An isoleucine on one helix of the target, a bacterial four helix bundle protein, lay at the centre of the modelled site, where the starting nanobody engaged both its side chain and its backbone.

Target sequence: MTETSNRSYKDLIVWQRAVKLCIDVYAATRRLPADERFGLCAQLRRAAVSVPSNVAEGYSRGTRPDYVRFLWVANGSLGELETQFLIVRELGFLDAPKVDALLANISEIIRLNRALIRSLTREVRP

Starting nanobody: QVQLQESGGGLVQPGGSLRLSCAASGFTLRDYVTYWVRQAPGEGREWVSVILPGEGPTYYADSVKGRFTIARDNVKNTLYLLMDSLKSDDTAVYYCAADPYEWLDIAAIPHWGQGTQVTVSS

Predicted starting complex, target first:
């Protein structure tokens, strides 16, 4: 197999989970009150897209420190999403079980992203 | 030398169960990130499950969460995938794979088994 490079962020587990989360966030935010179109809906979507985008950008950079830096940006966006969905739950804007499933997925992605960061910072020597 | 050999694939009806095994030699599974990865005809590779080294956590792809269980037997140095509630979409070649690094990048995994075919059809 020689036709395509397999040097791609698309093979990262964290990226794949982050893209799926982004799709789920878009589906969930369609059900927010119309008054939130330019409020929580816009904010949630922006934070969601930022996660896989920063993972991909970090991977595409030429140095390990840059890679780690962008993974920390993605981590920040995951914290933002978590906070915003906790707010959504408290406001009752979405079914609690659906919000709880999203929060569980966010937590798993945070842990995967943290594992990747730790591995990259511990693997300074070959 | 690092070697991985899968077994336990076969033909099963929808709703059925299978247990895949992956015997490892030349290294200690507990020290590696270990994966099950599958590839359906005409598709790219899709990670199914991963277990991190030591007492590390397990993770599952959304498509199999709640139906599949990854397990590692450190005494037998064997990785398992217990598959329940199988669907036609689960039809694929299933690979066992191992990486000494926790990069979680399936394109960078250095050690792969030969694969075992799982076919789910009525």
């Amino acid at each position: 197999m020689t036709e395509t490079s397999n040097r791609s962020y698309k093979d990262l587990i964290v990226w794949q989970r982050a893209v799926k989360l982004c799709i789920d966030v878009y589906a969930a935010t369609r059900r927010l009150p119309a008054d939130e179109r330019f409020g929580l809906c816009a904010q949630l979507r922006r934070a969601a897209v930022s996660v896989p985008s920063n993972v991909a950008e970090g991977y595409s950079r030429g140095t390990r420190p840059d890679y780690v830096r962008f993974l920390w940006v993605a981590n920040g966006s995951l914290g933002e999403l978590e906070t915003q969905f906790l707010i959504v739950r408290e406001l009752g804007f979405l079914d609690a079980p659906k919000v709880d499933a999203l929060l569980a997925n966010i937590s798993e992605i945070i842990r995967l992203n943290r594992a990747l960061i730790r591995s990259l910072t511990r693997e300074v020597r070959p | 030398q690092v070697q991985l050999q899968e077994s336990g694939g076969g033909l099963v009806q929808p709703g059925g169960s299978l247990r895949l095994s992956c015997a490892a030699s030349g290294f200690t599974l507990r020290d590696y990130v270990t994966y099950w990865v599958r590839q359906a005809p005409g598709e790219g590779r899709e990670w199914v499950s991963v277990i991190l080294p030591g007492e590390g956590p397990t993770y599952y792809a959304d498509s199999v969460k709640g139906r599949f269980t990854i397990a590692r037997d450190n005494v037998k140095n064997t990785l398992y995938l217990l598959m329940d509630s199988l669907k036609s979409d689960d039809t694929a070649v299933y690979y066992c794979a191992a990486d000494p690094y926790e990069w979680l990048d399936i394109a960078a995994i250095p050690h792969w088994g030969q694969g075992t075919q799982v076919t789910v059809s009525s």

Residues are numbered sequentially along each chain, not by an antibody scheme. The isoleucine, I13, was surrounded by binder residues Y35 (CDR1), W47 (framework) and L104 (CDR3). Each variant below introduced swaps into the incumbent, the best nanobody so far. All structures and outcomes were computed, and none was checked by experiment.

## Variant 1: L104D

L104D replaced a leucine that lay against target I13 and L112 and shared a backbone hydrogen bond with I13. Predicted binding was weaker. The variant could not be placed reliably, plausibly because a carboxylate is costly to bury among hydrophobic side chains.

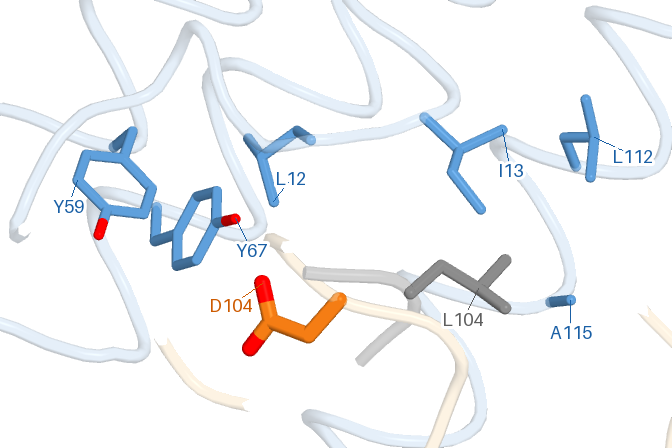
L104D overlaid on the earlier pose near target I13 and L112, with the old side chain gray, the new one orange and target residues blue. Only one of the repeated predictions is pictured each time, with dashes for its possible hydrogen bonds; a bond that most other predictions lack is treated as absent in the text.

## Variant 2: Y101T

Y101T removed a CDR3 ring that rested on target E123. The result was a large predicted gain, and this variant became the incumbent. Threonine only grazed target S119, so new contacts did not explain the gain; it may instead have suited the loop's shape.

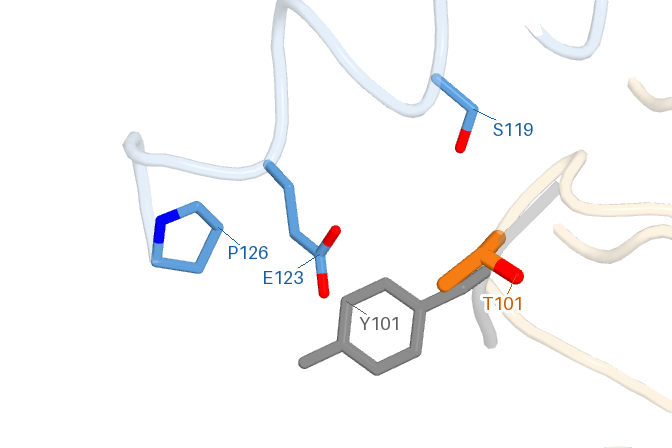
Y101T with target S119, E123 and P126.

## Variant 3: A108E

In CDR3, A108E changed an alanine that just reached target R7. Computed binding fell sharply, and no dependable pose emerged. Although glutamate could in principle pair with arginine, there may have been too little room for it.

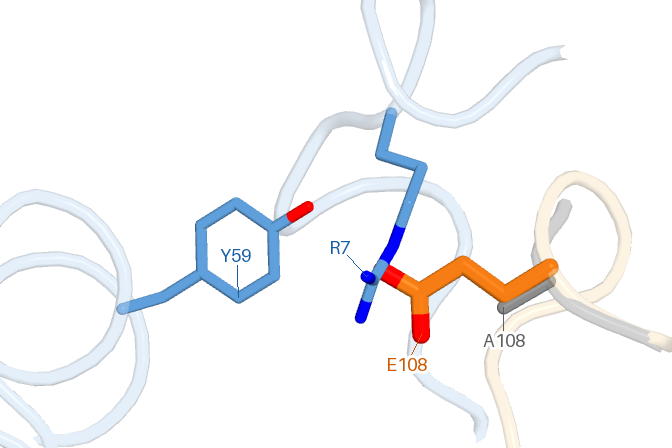
A108E overlaid on the earlier pose, beside target R7.

## Variant 4: W103L

W103L shrank the CDR3 side chain covering target L116 and L120. Predicted binding was essentially unchanged, and the incumbent kept tryptophan. Leucine met the same two residues, suggesting that this patch needed hydrophobic cover rather than an aromatic ring.

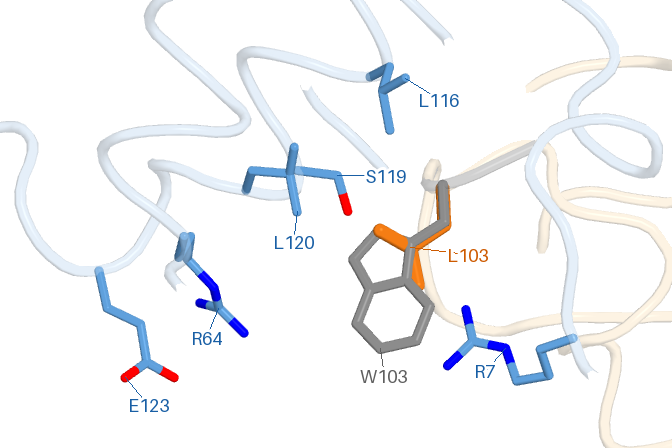
W103L facing target L116 and L120.

## Variant 5: I106L and A107G

I106L and A107G altered two CDR3 residues that leaned on target D11, with I106 also forming a backbone hydrogen bond to it. The pair made a better predicted binder and was carried forward. L106 kept that bond and reached target I13, while G107 only brushed target R7 and D11. Fuller burial of I13 or a more flexible backbone may have helped, but the swaps were not tested separately.

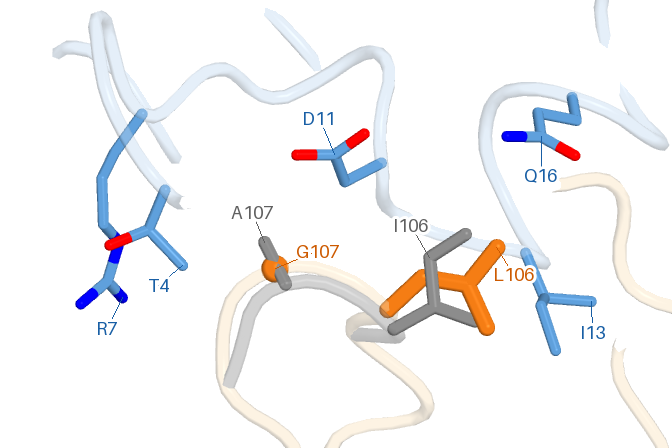
I106L and A107G with target R7, D11 and I13.

## Variant 6: L106N and G107H

L106N and G107H replaced the leucine contacting target D11 and I13 and the glycine skirting R7 and D11. A large predicted loss followed, leaving the incumbent in place. The pose was uncertain, though polarity beside I13 or crowding at position 107 could have been responsible.

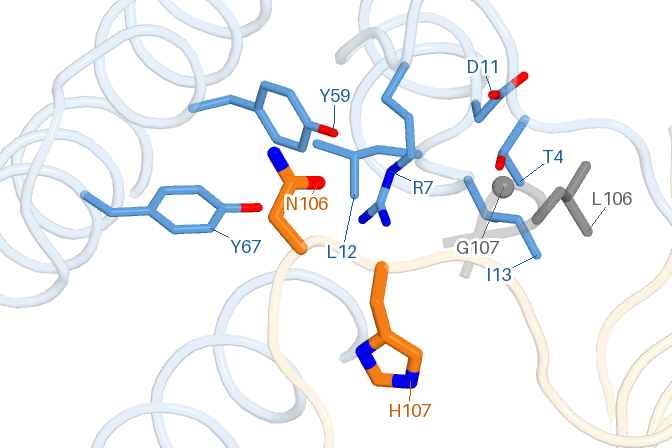
L106N and G107H overlaid on the earlier pose, near target R7, D11 and I13.

## Variant 7: L104M and D105I

L104M changed the leucine on target I13 and L112, while D105I removed a CDR3 aspartate lying against target L12, near the like-charged D11. This variant was expected to be a much weaker binder and was set aside. Without a trustworthy pose, the contacts offered no explanation, and neither swap could be singled out.

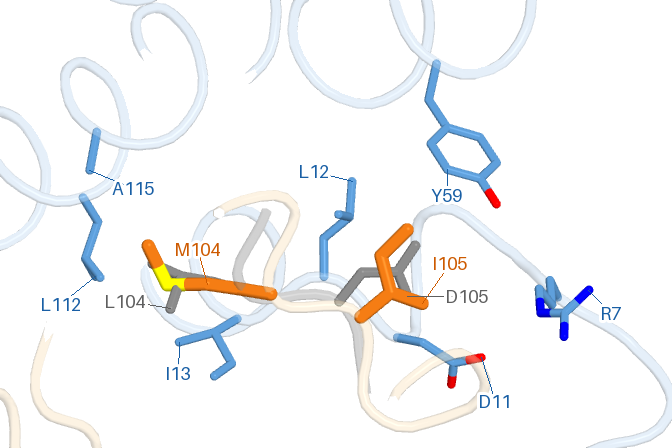
L104M and D105I with target D11, L12, I13 and L112.

## Variant 8: G107Y and A108R

G107Y and A108R enlarged two residues in faint contact with target R7 and, for the glycine, D11. Computed binding went down, so neither was kept. Y107 spread across target E3, N6, R7 and D11 and hydrogen-bonded to the E3 backbone, but R108 brought positive charge near R7. Repulsion or bulk may have outweighed the added contacts.

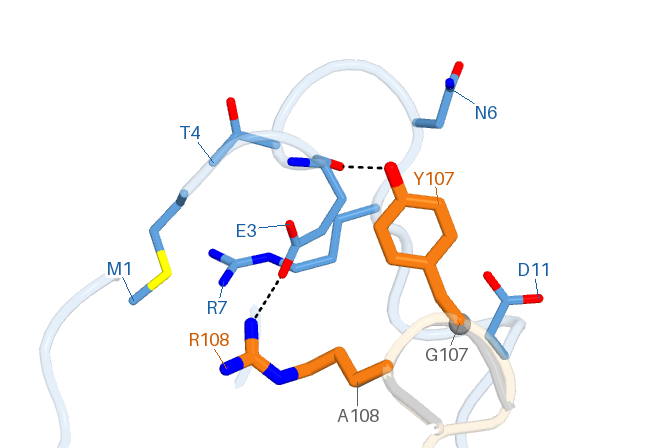
G107Y and A108R with target E3, N6, R7 and D11.

## Variant 9: Y59F

Y59F removed the hydroxyl from the binder's CDR2 tyrosine, which sat against target E108 and L112. Predicted binding held steady, and tyrosine stayed. Phenylalanine preserved both contacts and also touched target R111, implying that the ring did most of the work.

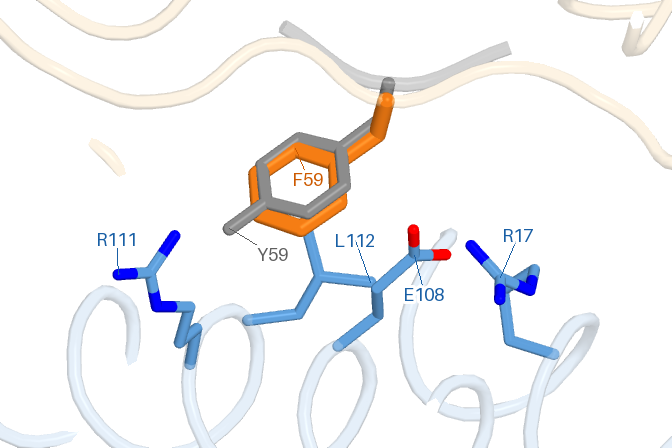
Binder swap Y59F with target E108, R111 and L112.

## Variant 10: W103Y and L104I

W103Y changed the residue over target L116 and L120, and L104I its neighbour on I13 and L112. Predicted binding was far weaker, and both were discarded. Yet those contacts and the backbone bond to I13 survived, while Y103 also met target S119 and hydrogen-bonded to R64. The contacts therefore did not explain the loss, which could have come from either swap.

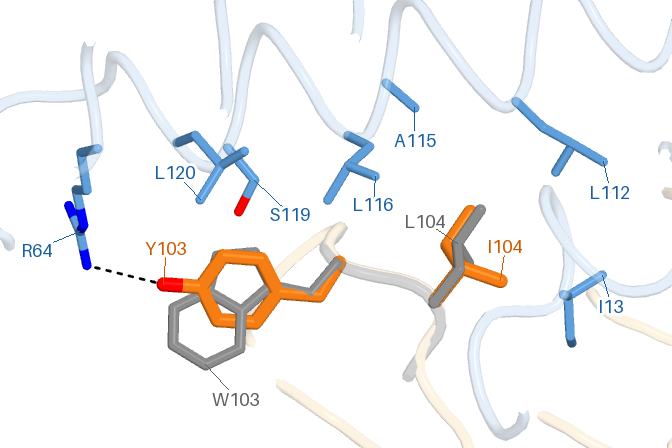
W103Y and L104I with target I13, R64, L112, L116 and L120.

## Variant 11: E102T

E102T replaced a CDR3 glutamate that touched target A115, formed a salt bridge with R122 and hydrogen-bonded through its backbone to S119. Computed binding scarcely moved, and the incumbent stood. Threonine retained the A115 and S119 contacts and added a hydrogen bond to the A115 backbone, perhaps offsetting the lost salt bridge.

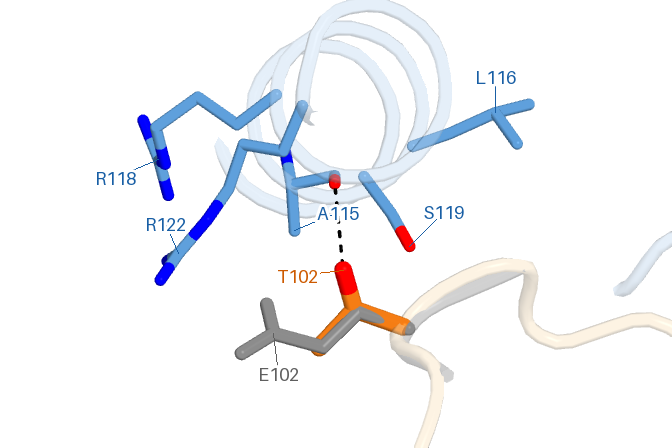
E102T with target A115, S119 and R122.

## Variant 12: L52F

In CDR2, L52F enlarged a leucine that hardly reached target A115. The swap brought a predicted gain and entered the incumbent. Phenylalanine settled against both L112 and A115 of the target, probably covering hydrophobic surface that leucine had left open.

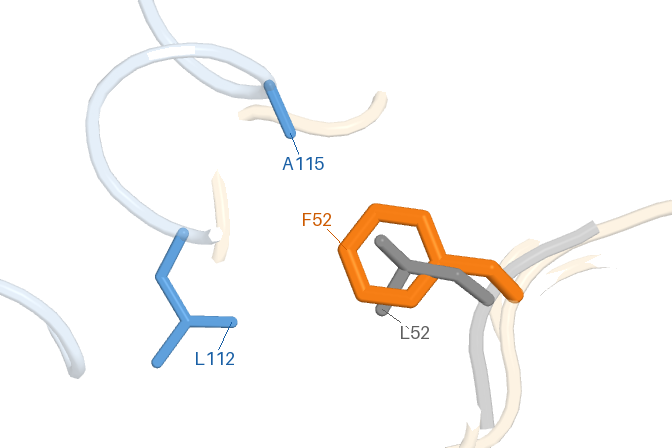
L52F beside target L112 and A115.

## Variant 13: Y59D

Y59D removed the binder tyrosine resting on target E108 and L112, which in this incumbent also hydrogen-bonded to R111. The variant was a much poorer predicted binder and was dropped. Aspartate lost those contacts and put negative charge near E108. Since phenylalanine had been tolerated, the missing ring and charge repulsion were likely causes.

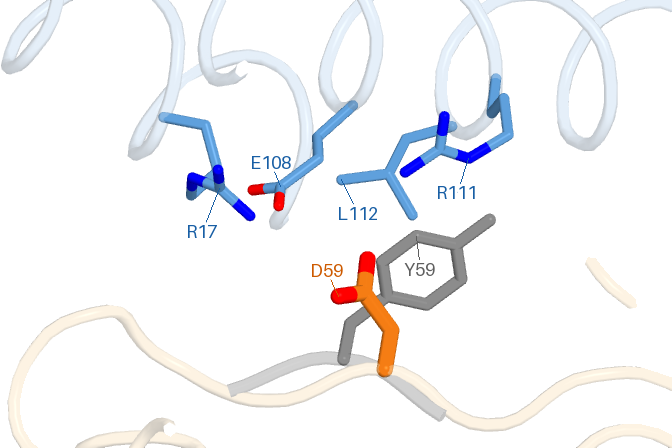
Binder swap Y59D with target E108, R111 and L112.

## Variant 14: T101S

T101S took a methyl group from the threonine grazing target S119. Predicted binding weakened, so threonine remained. Serine made the same marginal contact, leaving the loss unexplained. As threonine also outranked tyrosine, a compact, β-branched residue may have best supported the loop.

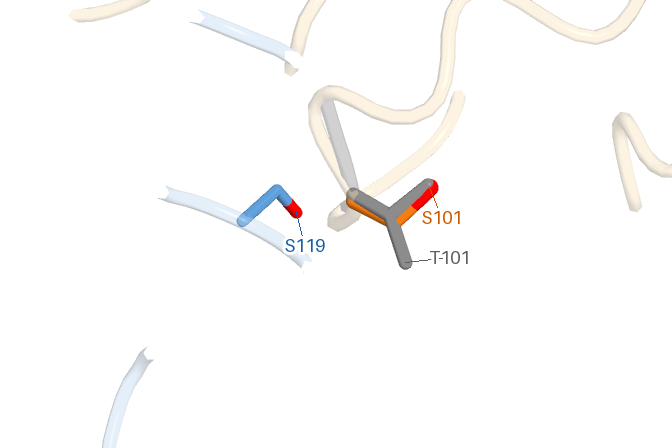
T101S beside target S119.

## Variant 15: D105N

D105N neutralised the aspartate that lay against target L12 and close to D11. The outcome was a predicted loss, and the swap was not retained. Asparagine still contacted L12 and removed the apparent repulsion, so the contacts gave no reason; aspartate may have helped hold CDR3 in shape.

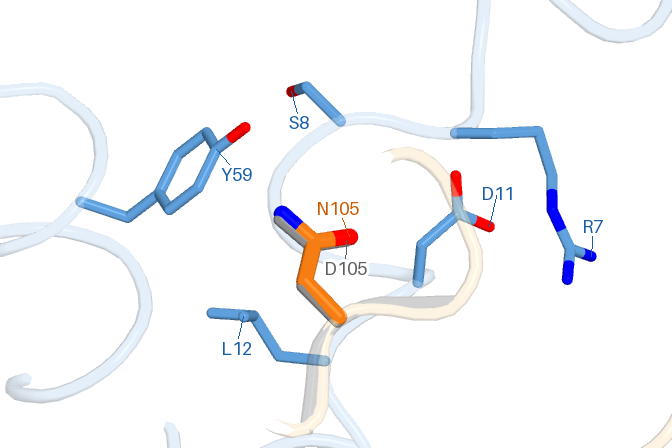
D105N with target R7, D11 and L12.

## What the predictions favored

The best design carried L52F, Y101T, I106L and A107G. Its interface was modelled with confidence, and it was expected to be a far stronger binder than the start.

Final nanobody: QVQLQESGGGLVQPGGSLRLSCAASGFTLRDYVTYWVRQAPGEGREWVSVIFPGEGPTYYADSVKGRFTIARDNVKNTLYLLMDSLKSDDTAVYYCAADPTEWLDLGAIPHWGQGTQVTVSS

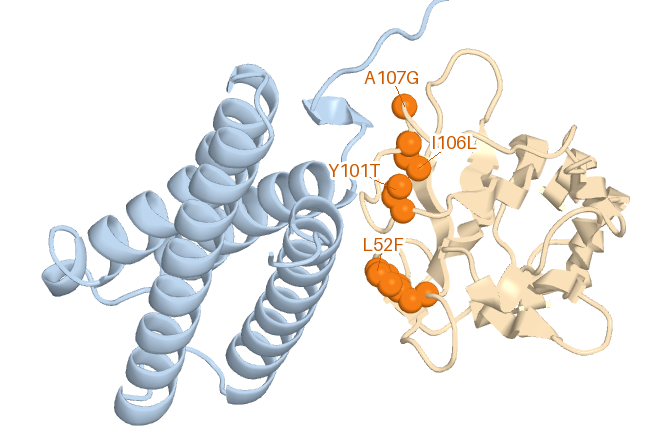
The final complex, with the target pale blue, the binder pale orange and side chains differing from the start as orange spheres.

The predictions favored hydrophobic cover over target I13, L112 and A115. In the binder, this meant leucines at 104 and 106, whose backbones bonded to target I13 and D11, and aromatic rings at 52 and 59. Binder Y35 and W47 also enclosed I13, while D62 and K65 formed salt bridges with target K20 and E108, although these four were never varied. Tryptophan or leucine served at binder position 103, over target L116 and L120, and glutamate or threonine served at 102. The remaining tested CDR3 positions fared best with threonine at 101, aspartate at 105 and small residues at 107 and 108.

The predictions disfavored aspartate at binder positions 59 and 104, long charged side chains at 108, and the pairs L106N with G107H, L104M with D105I, and W103Y with L104I. Neither extra hydrogen bonds nor the removal of a like-charge pair was enough to ensure stronger predicted binding.